The starting design is a 75-residue minibinder that lays its third strand alongside a strand of its target, cyclopropane-fatty-acyl-phospholipid synthase from Burkholderiales. All structures and binding effects described here are inferred by computation, and none has been measured.

Target sequence, possibly a single domain of the protein: MIYEFKCRATGTVVMTQKVAERILAIIGKEPGSQGIILPDRMPDAIRTLEAAVEAEREAERRAKESTKEAAPEDEGEDEGAEKDRTPVVSLGQRAWPFIQMLKDAAAAEREITWGV

Starting binder sequence: GEAVLELDAGEYSVDEMARRLRDMLRRYAGFESEDEVEEFVSVVRRLAEENAPRLGRLVAVVEDGELRVRLSLRQ

Predicted structure:
């Protein structure tokens, strides 16, 4: 399933289902084939998404610091390090196009809609 | 994998944008079949056609098999 988030003033963001539904959950929207974000709710949505991005970046930073601290005391096993060296794709990279859309739509005072 | 595609609508036709998107999806997206790739490409092509001549840029990001495309308008 493909989500098309449309705004008359800013253009369209197209996302695959898993990415779209994760982003909607973060901003407190129920997943579904249609919905709307009104301009007065966009600042809160942006704030929430950016906070989630920052929280993930902080968690990655701490994991990286833990790996660095463990390196001098590494017991010669790389299996855990390989998992730690391939971090999960960042929320910031996943959400950036939609965050920019929200900012532009808020500035234009136009709603974002999506629907089948 | 990870990939980013950024195309200026003033420099690329809709056909060229669709071709580059198709290549990116084949290489980096986790679609199971060419039918799924073509379905997504035709959605993006339709949206690009609908927004012309106001279309400014296409940005596509593939991460961990998940795809996001933004079609933004000219300022």
């Amino acid at each position: 399933m493909i989500y098309e988030f449309k705004c008359r003033a800013t253009g369209t963001v197209v996302m695959t289902q898993k990415v779209a539904e994760r982003i909607l959950a973060i901003i407190g929207k129920e997943p579904g084939s249609q919905g709307i974000i009104l301009p007065d709710r966009m600042p809160d949505a942006i704030r929430t998404l950016e906070a989630a991005v920052e929280a993930e970046r902080e968690a990655e930073r701490r994991a990286k610091e833990s790996t660095k601290e463990a390196a001098p005391e590494d017991e010669g096993e790389d299996e855990g390090a390989e998992k730690d060296r391939t971090p999960v794709v960042s929320l910031g990279q996943r959400a950036w196009p939609f965050i920019q859309m929200l900012k532009d739509a808020a500035a234009a005072e136009r709603e974002i809609t999506w629907g089948v | 994998g990870e990939a980013v595609l950024e195309l200026d609508a003033g420099e690329y036709s809709v056909d060229e944008m669709a071709r580059r998107l198709r290549d990116m999806l084949r290489r980096y997206a986790g679609f199971e079949s060419e039918d799924e790739v073509e379905e997504f490409v035709s959605v993006v092509r339709r949206l690009a056609e609908e927004n012309a001549p106001r279309l400014g840029r296409l940005v596509a990001v593939v991460e961990d098999g998940e795809l996001r495309v933004r079609l933004s308008l000219r300022q």

Binder residues Leu67, Val69, Leu71 and Leu73 form backbone hydrogen bonds with target Thr16, Val14, Thr12 and Thr10, respectively. On one face of the paired strands, the binder's second helix covers target Ile2, Glu4, Thr12 and Val14. On the other, binder Arg68 and Arg70 reach a target helix, where Arg70 forms a salt bridge with Asp104. Each variant is made from, and compared with, the incumbent, meaning the best design so far.

Swapping Val69 to Glu is predicted to impair binding. The valine sits in the middle of the pairing strand, opposite target Val14, and with glutamate there the binder cannot be placed reliably. A charge may be poorly tolerated beside this nonpolar residue.

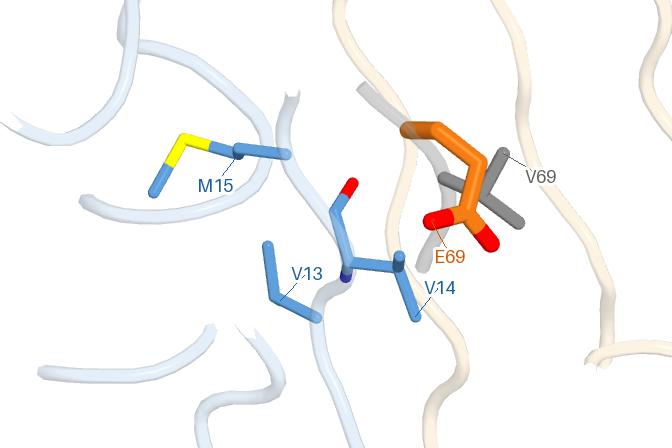
Val69 to Glu is overlaid on the incumbent's pose, with the old side chain gray, the new one orange and target Val13, Val14 and Met15 blue. Each close-up shows one of several predicted models, with close polar atoms joined by dashes; only those that persist from model to model count as bonds in the text.

Glu63 to Phe, in the second strand, leaves predicted binding about the same. Either side chain rests against target Val89 and Gln93, so the ring finds no new partner. Binder Arg68 loses its hydrogen bond to the backbone of target Arg94, and binder Arg70 loses contact with target Met101.

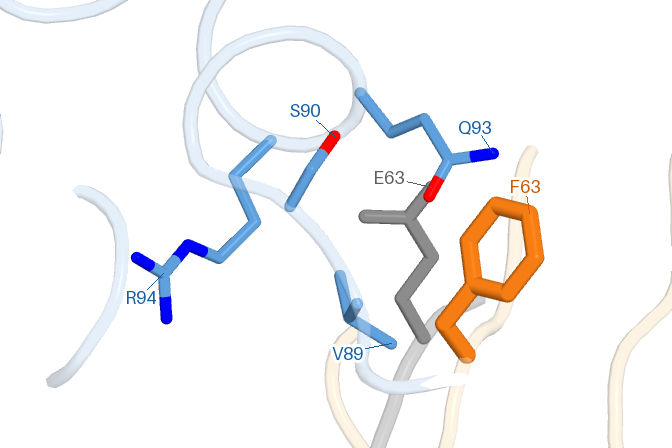
Glu63 to Phe is shown with target Val89, Ser90, Gln93 and Arg94.

Leu47 to Val, in the second helix, comes out far ahead in the prediction. Leucine touches target Glu4 and Thr12, whereas valine keeps only Thr12. One turn away, however, binder Val43 gains contact with target Ile2 and Val14, suggesting that the smaller side chain lets the helix settle onto this nonpolar patch. The swap is carried forward.

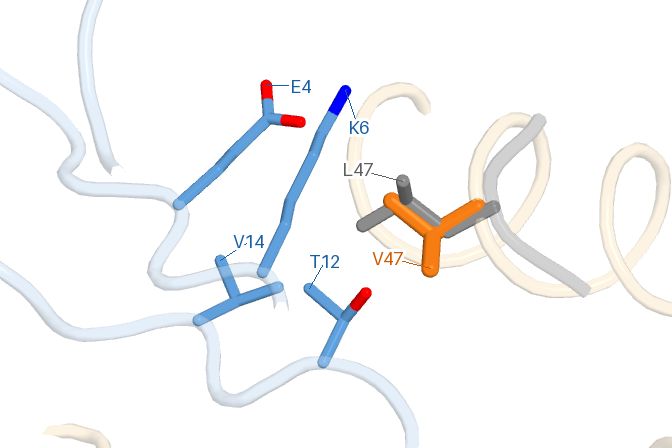
Leu47 to Val appears beside target Glu4, Lys6, Thr12 and Val14.

With Arg68 to Met, in the pairing strand, the modelled interface improves. Arginine lies against target Met15, Val19 and Arg94, and hydrogen-bonds to the Arg94 backbone. Methionine gives up that bond and Val19 but adds target Val13, Pro97 and Phe98, while binder Phe40 picks up target Met15. An uncharged side chain probably suits this largely hydrophobic pocket better. Met68 joins the incumbent.

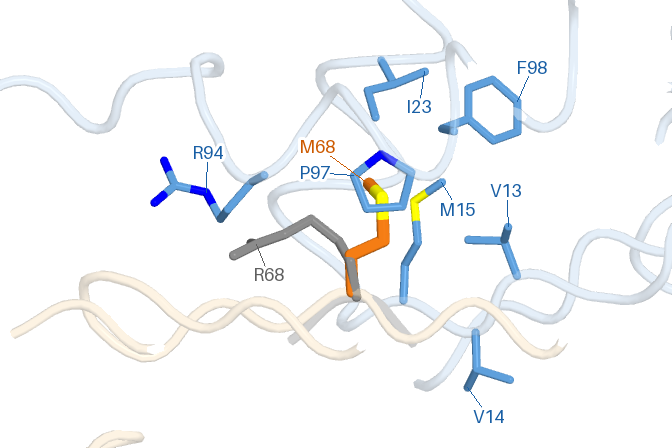
Arg68 to Met is drawn among target Val13, Met15, Arg94, Pro97 and Phe98.

Phe31 to Tyr, in a binder loop, is computed to be neutral. Phenylalanine rests on target Thr16, which the more polar tyrosine only grazes, and binder Phe40 loses target Met15. Neither contact appears decisive.

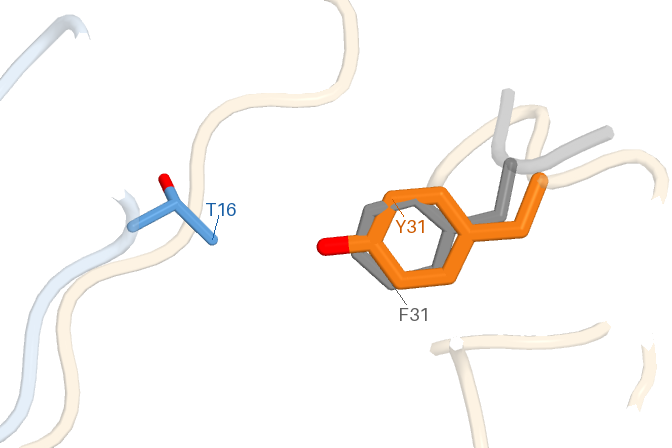
Phe31 to Tyr is shown next to target Thr16.

Changing Arg46 to Val in the second helix is expected to make little difference. Valine has no stable target contact, so the salt bridge to target Glu4 disappears, but so does a positive charge close to target Lys6. The two effects may offset each other.

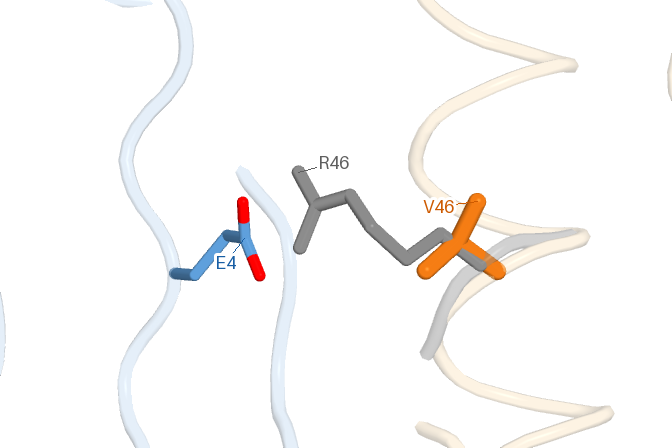
Arg46 to Val appears with target Glu4.

Val69 to Met comes out level in the prediction. Methionine preserves the backbone bond to target Val14 and also nestles against that residue. Meanwhile binder Phe40 loses target Met15, and binder Val43 loses target Ile2 and Glu4. The longer side chain seems to fit at some cost to the helix's packing, and Val69 stays.

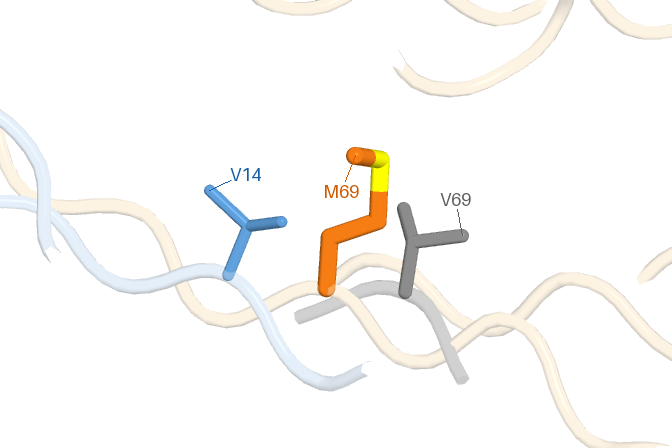
Val69 to Met is drawn opposite target Val14.

Val69 to Arg is computed to be strongly unfavorable. Where valine pairs with target Val14, arginine leaves the binder's placement uncertain. Since both charges fare poorly here and methionine is tolerated, the position appears to need a nonpolar side chain.

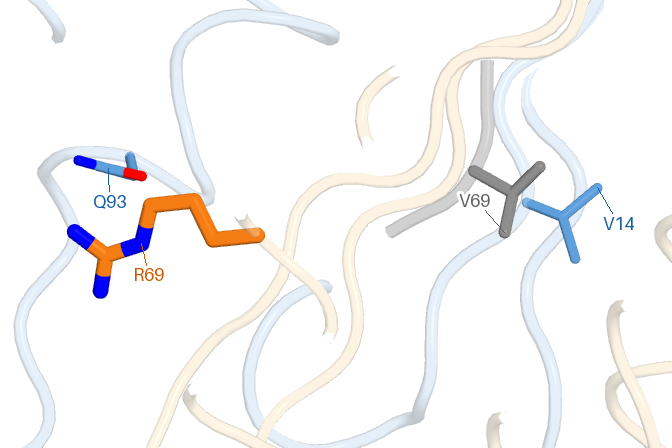
Val69 to Arg is overlaid on the incumbent's pose, with target Val14 and Gln93.

When Leu71 is swapped to Asn, the modelled interface deteriorates sharply. Both residues make the strand's backbone bond to target Thr12, so the contacts do not explain the drop. Asparagine's polarity and low preference for strands are possible causes.

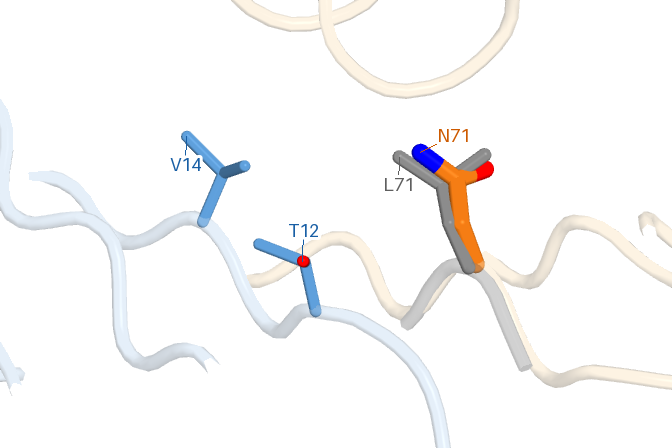
Leu71 to Asn is shown with target Thr12 and Val14.

Leu67 to Pro, near the start of the pairing strand, is predicted to improve binding. Proline has no amide hydrogen to donate, and leucine's backbone bonds to target Thr16 give way to simple packing. Binder Glu63 gains contact with target Gly92 and Gln93, including a hydrogen bond to the Gln93 backbone. The rigid ring may shape the adjoining turn so that it meets this part of the target. Pro67 is kept along with Val47 and Met68.

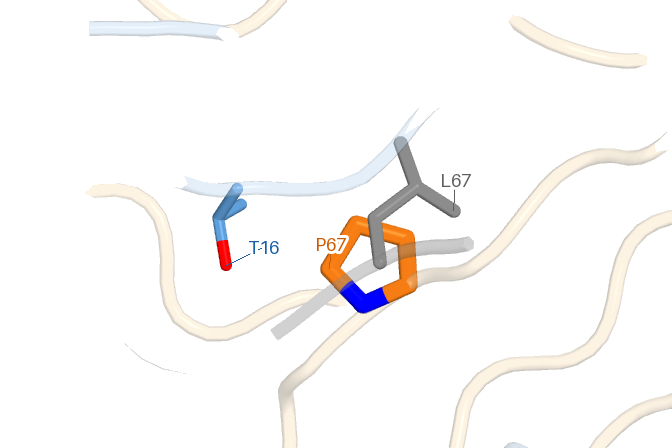
Leu67 to Pro appears beside target Thr16.

Glu39 to Arg, in the second helix, has no appreciable predicted effect. Glutamate leans on target Ile2, while arginine scarcely reaches it. Neither forms a salt bridge with the target, which may be why reversing the charge matters so little.

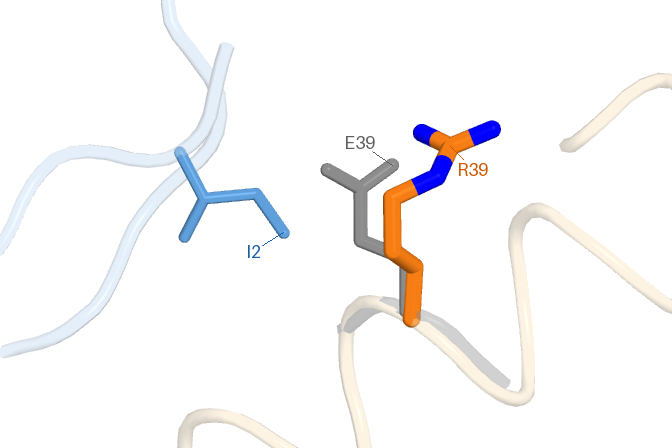
Glu39 to Arg is drawn with target Ile2.

Asn51 to His, farther along that helix, is expected neither to help nor to hurt. Asparagine only brushes target Thr12, whereas histidine hydrogen-bonds to it and touches target Gly11. The new bond may do little more than replace one to water, and the incumbent is unchanged.

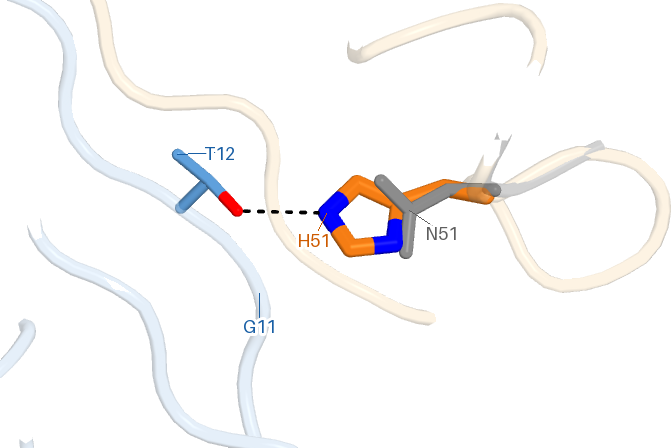
Asn51 to His is shown near target Gly11 and Thr12.

With Glu66 to Asp in the pairing strand, the modelled interface holds steady. Glutamate hydrogen-bonds to target Thr16 and, through its backbone, to target Arg94. Aspartate keeps the contact with target Val19 and instead forms salt bridges with target Lys18 and Arg94, apparently an even exchange of polar interactions.

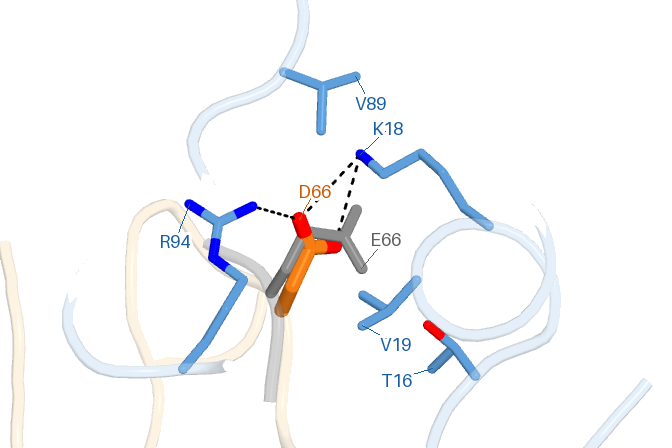
Glu66 to Asp appears among target Thr16, Lys18, Val19 and Arg94.

Glu39 to Ile ties with the incumbent in the prediction. Although hydrophobic, isoleucine makes only a glancing contact with target Ile2, less than glutamate does. Together with the arginine variant, this suggests a peripheral position.

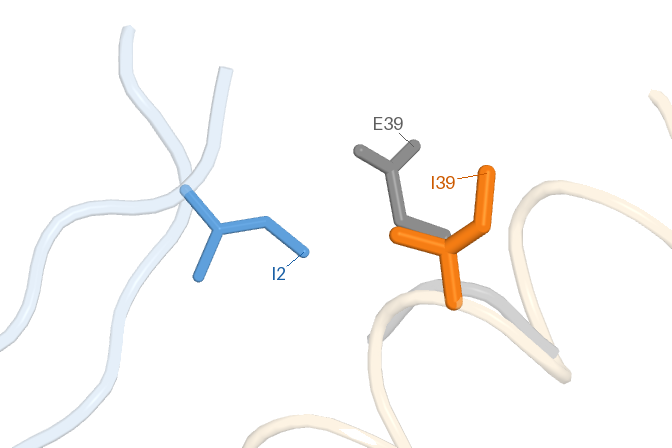
Glu39 to Ile is drawn beside target Ile2.

Swapping Leu71 to Tyr is expected to hurt greatly. The backbone bond to target Thr12 persists, binder Arg70 gains a hydrogen bond to the target Thr10 backbone, and binder Met68 loses target Ala95. These small shifts hardly account for the result. Given the asparagine variant, the site may require both leucine's moderate size and its nonpolar character.

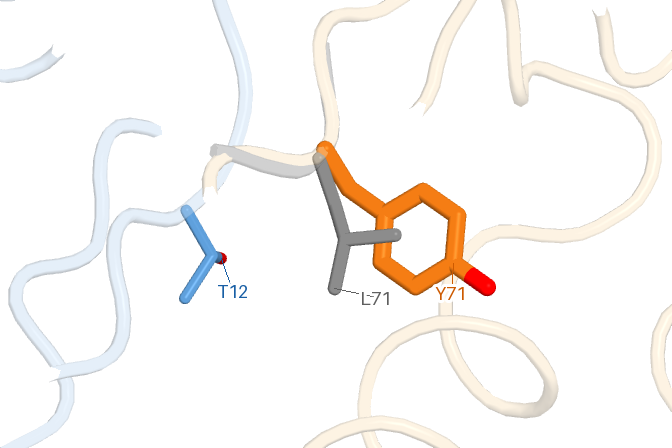
Leu71 to Tyr is shown opposite target Thr12.

Met68 to Val is computed to be about as favorable as the incumbent. Valine retains target Met15, Arg94 and Pro97, adds Val19, and no longer reaches Val13, Ala95 or Phe98. Nonpolar character thus seems to matter more than length in this pocket. Met68 remains.

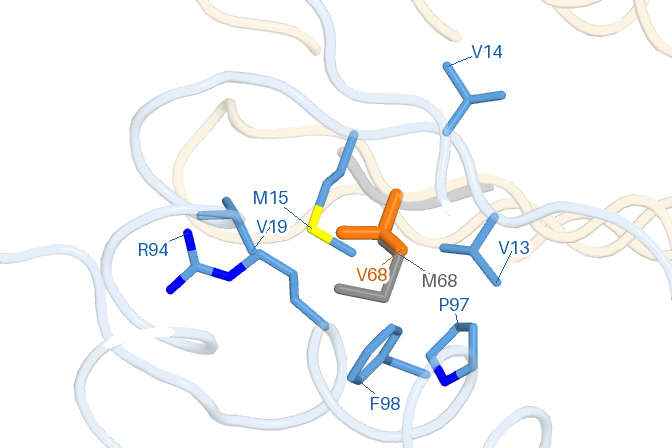
Met68 to Val appears with target Val13, Met15, Val19, Arg94, Pro97 and Phe98.

Predicted binding is essentially unchanged by Asn51 to Asp. Both side chains merely skim target Thr12, so the added charge probably stays exposed to solvent.

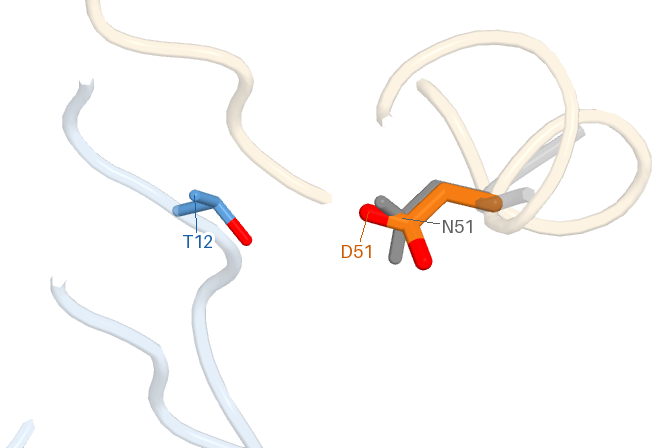
Asn51 to Asp is drawn near target Thr12.

Leu73 to Asp, at the far end of the pairing strand, comes out behind in the prediction. Aspartate keeps the backbone bond and packing with target Thr10 but loses target Gly11. Binder Arg54 also loses its hydrogen bond to the target Arg8 backbone. Farther away, binder Val61 and Glu63 part from target Arg94 and Gly92, respectively, although binder Asp64 gains contact with Arg94. A short, charged side chain may anchor this end less well and let the binder shift.

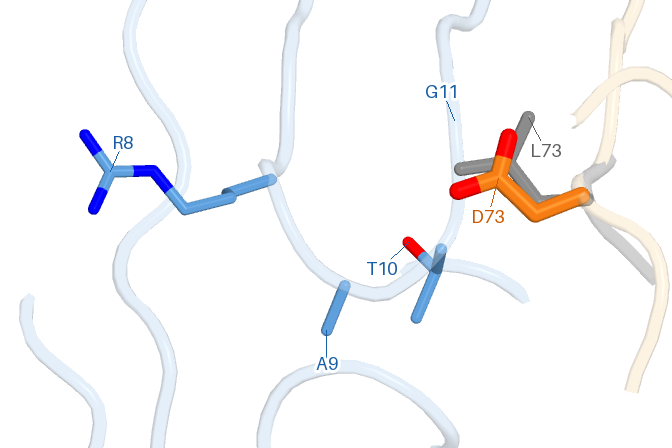
Leu73 to Asp is shown with target Arg8, Ala9, Thr10 and Gly11.

The best design overall combines Leu47 to Val, Arg68 to Met and Leu67 to Pro. It comes out far ahead of the starting design in the prediction, and its interface is modelled with confidence.

Final binder sequence: GEAVLELDAGEYSVDEMARRLRDMLRRYAGFESEDEVEEFVSVVRRVAEENAPRLGRLVAVVEDGEPMVRLSLRQ

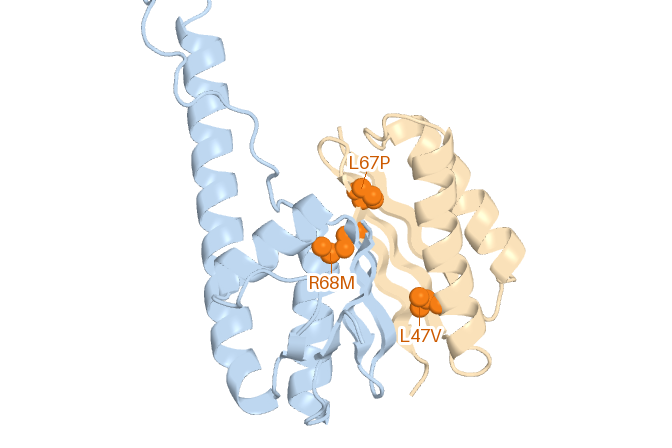
The final complex is shown with the target pale blue, the binder pale orange and the side chains that differ from the start as orange spheres.

Against this target, the predictions favor a binder strand that pairs with target Val14, Thr12 and Thr10 through positions 69, 71 and 73, all with nonpolar side chains: valine or methionine at 69 and leucine at 71 and 73. They also favor methionine or valine at binder position 68, facing target Met15 and Pro97, and proline at 67 even at the cost of backbone hydrogen bonds. In the binder's helix, a compact valine at 47 is preferred, with Phe40 and Val43 covering target Ile2 and Val14. Binder Arg70 retains its salt bridge to target Asp104, though no variant tests its worth.

The predictions argue against a charge at binder position 69, asparagine or tyrosine at 71, aspartate at 73, arginine at 68 and the bulkier leucine at 47. Positions 31, 39, 46, 51, 63 and 66 tolerate the swaps tried, and new hydrogen bonds or salt bridges at 51 and 66 bring no computed advantage.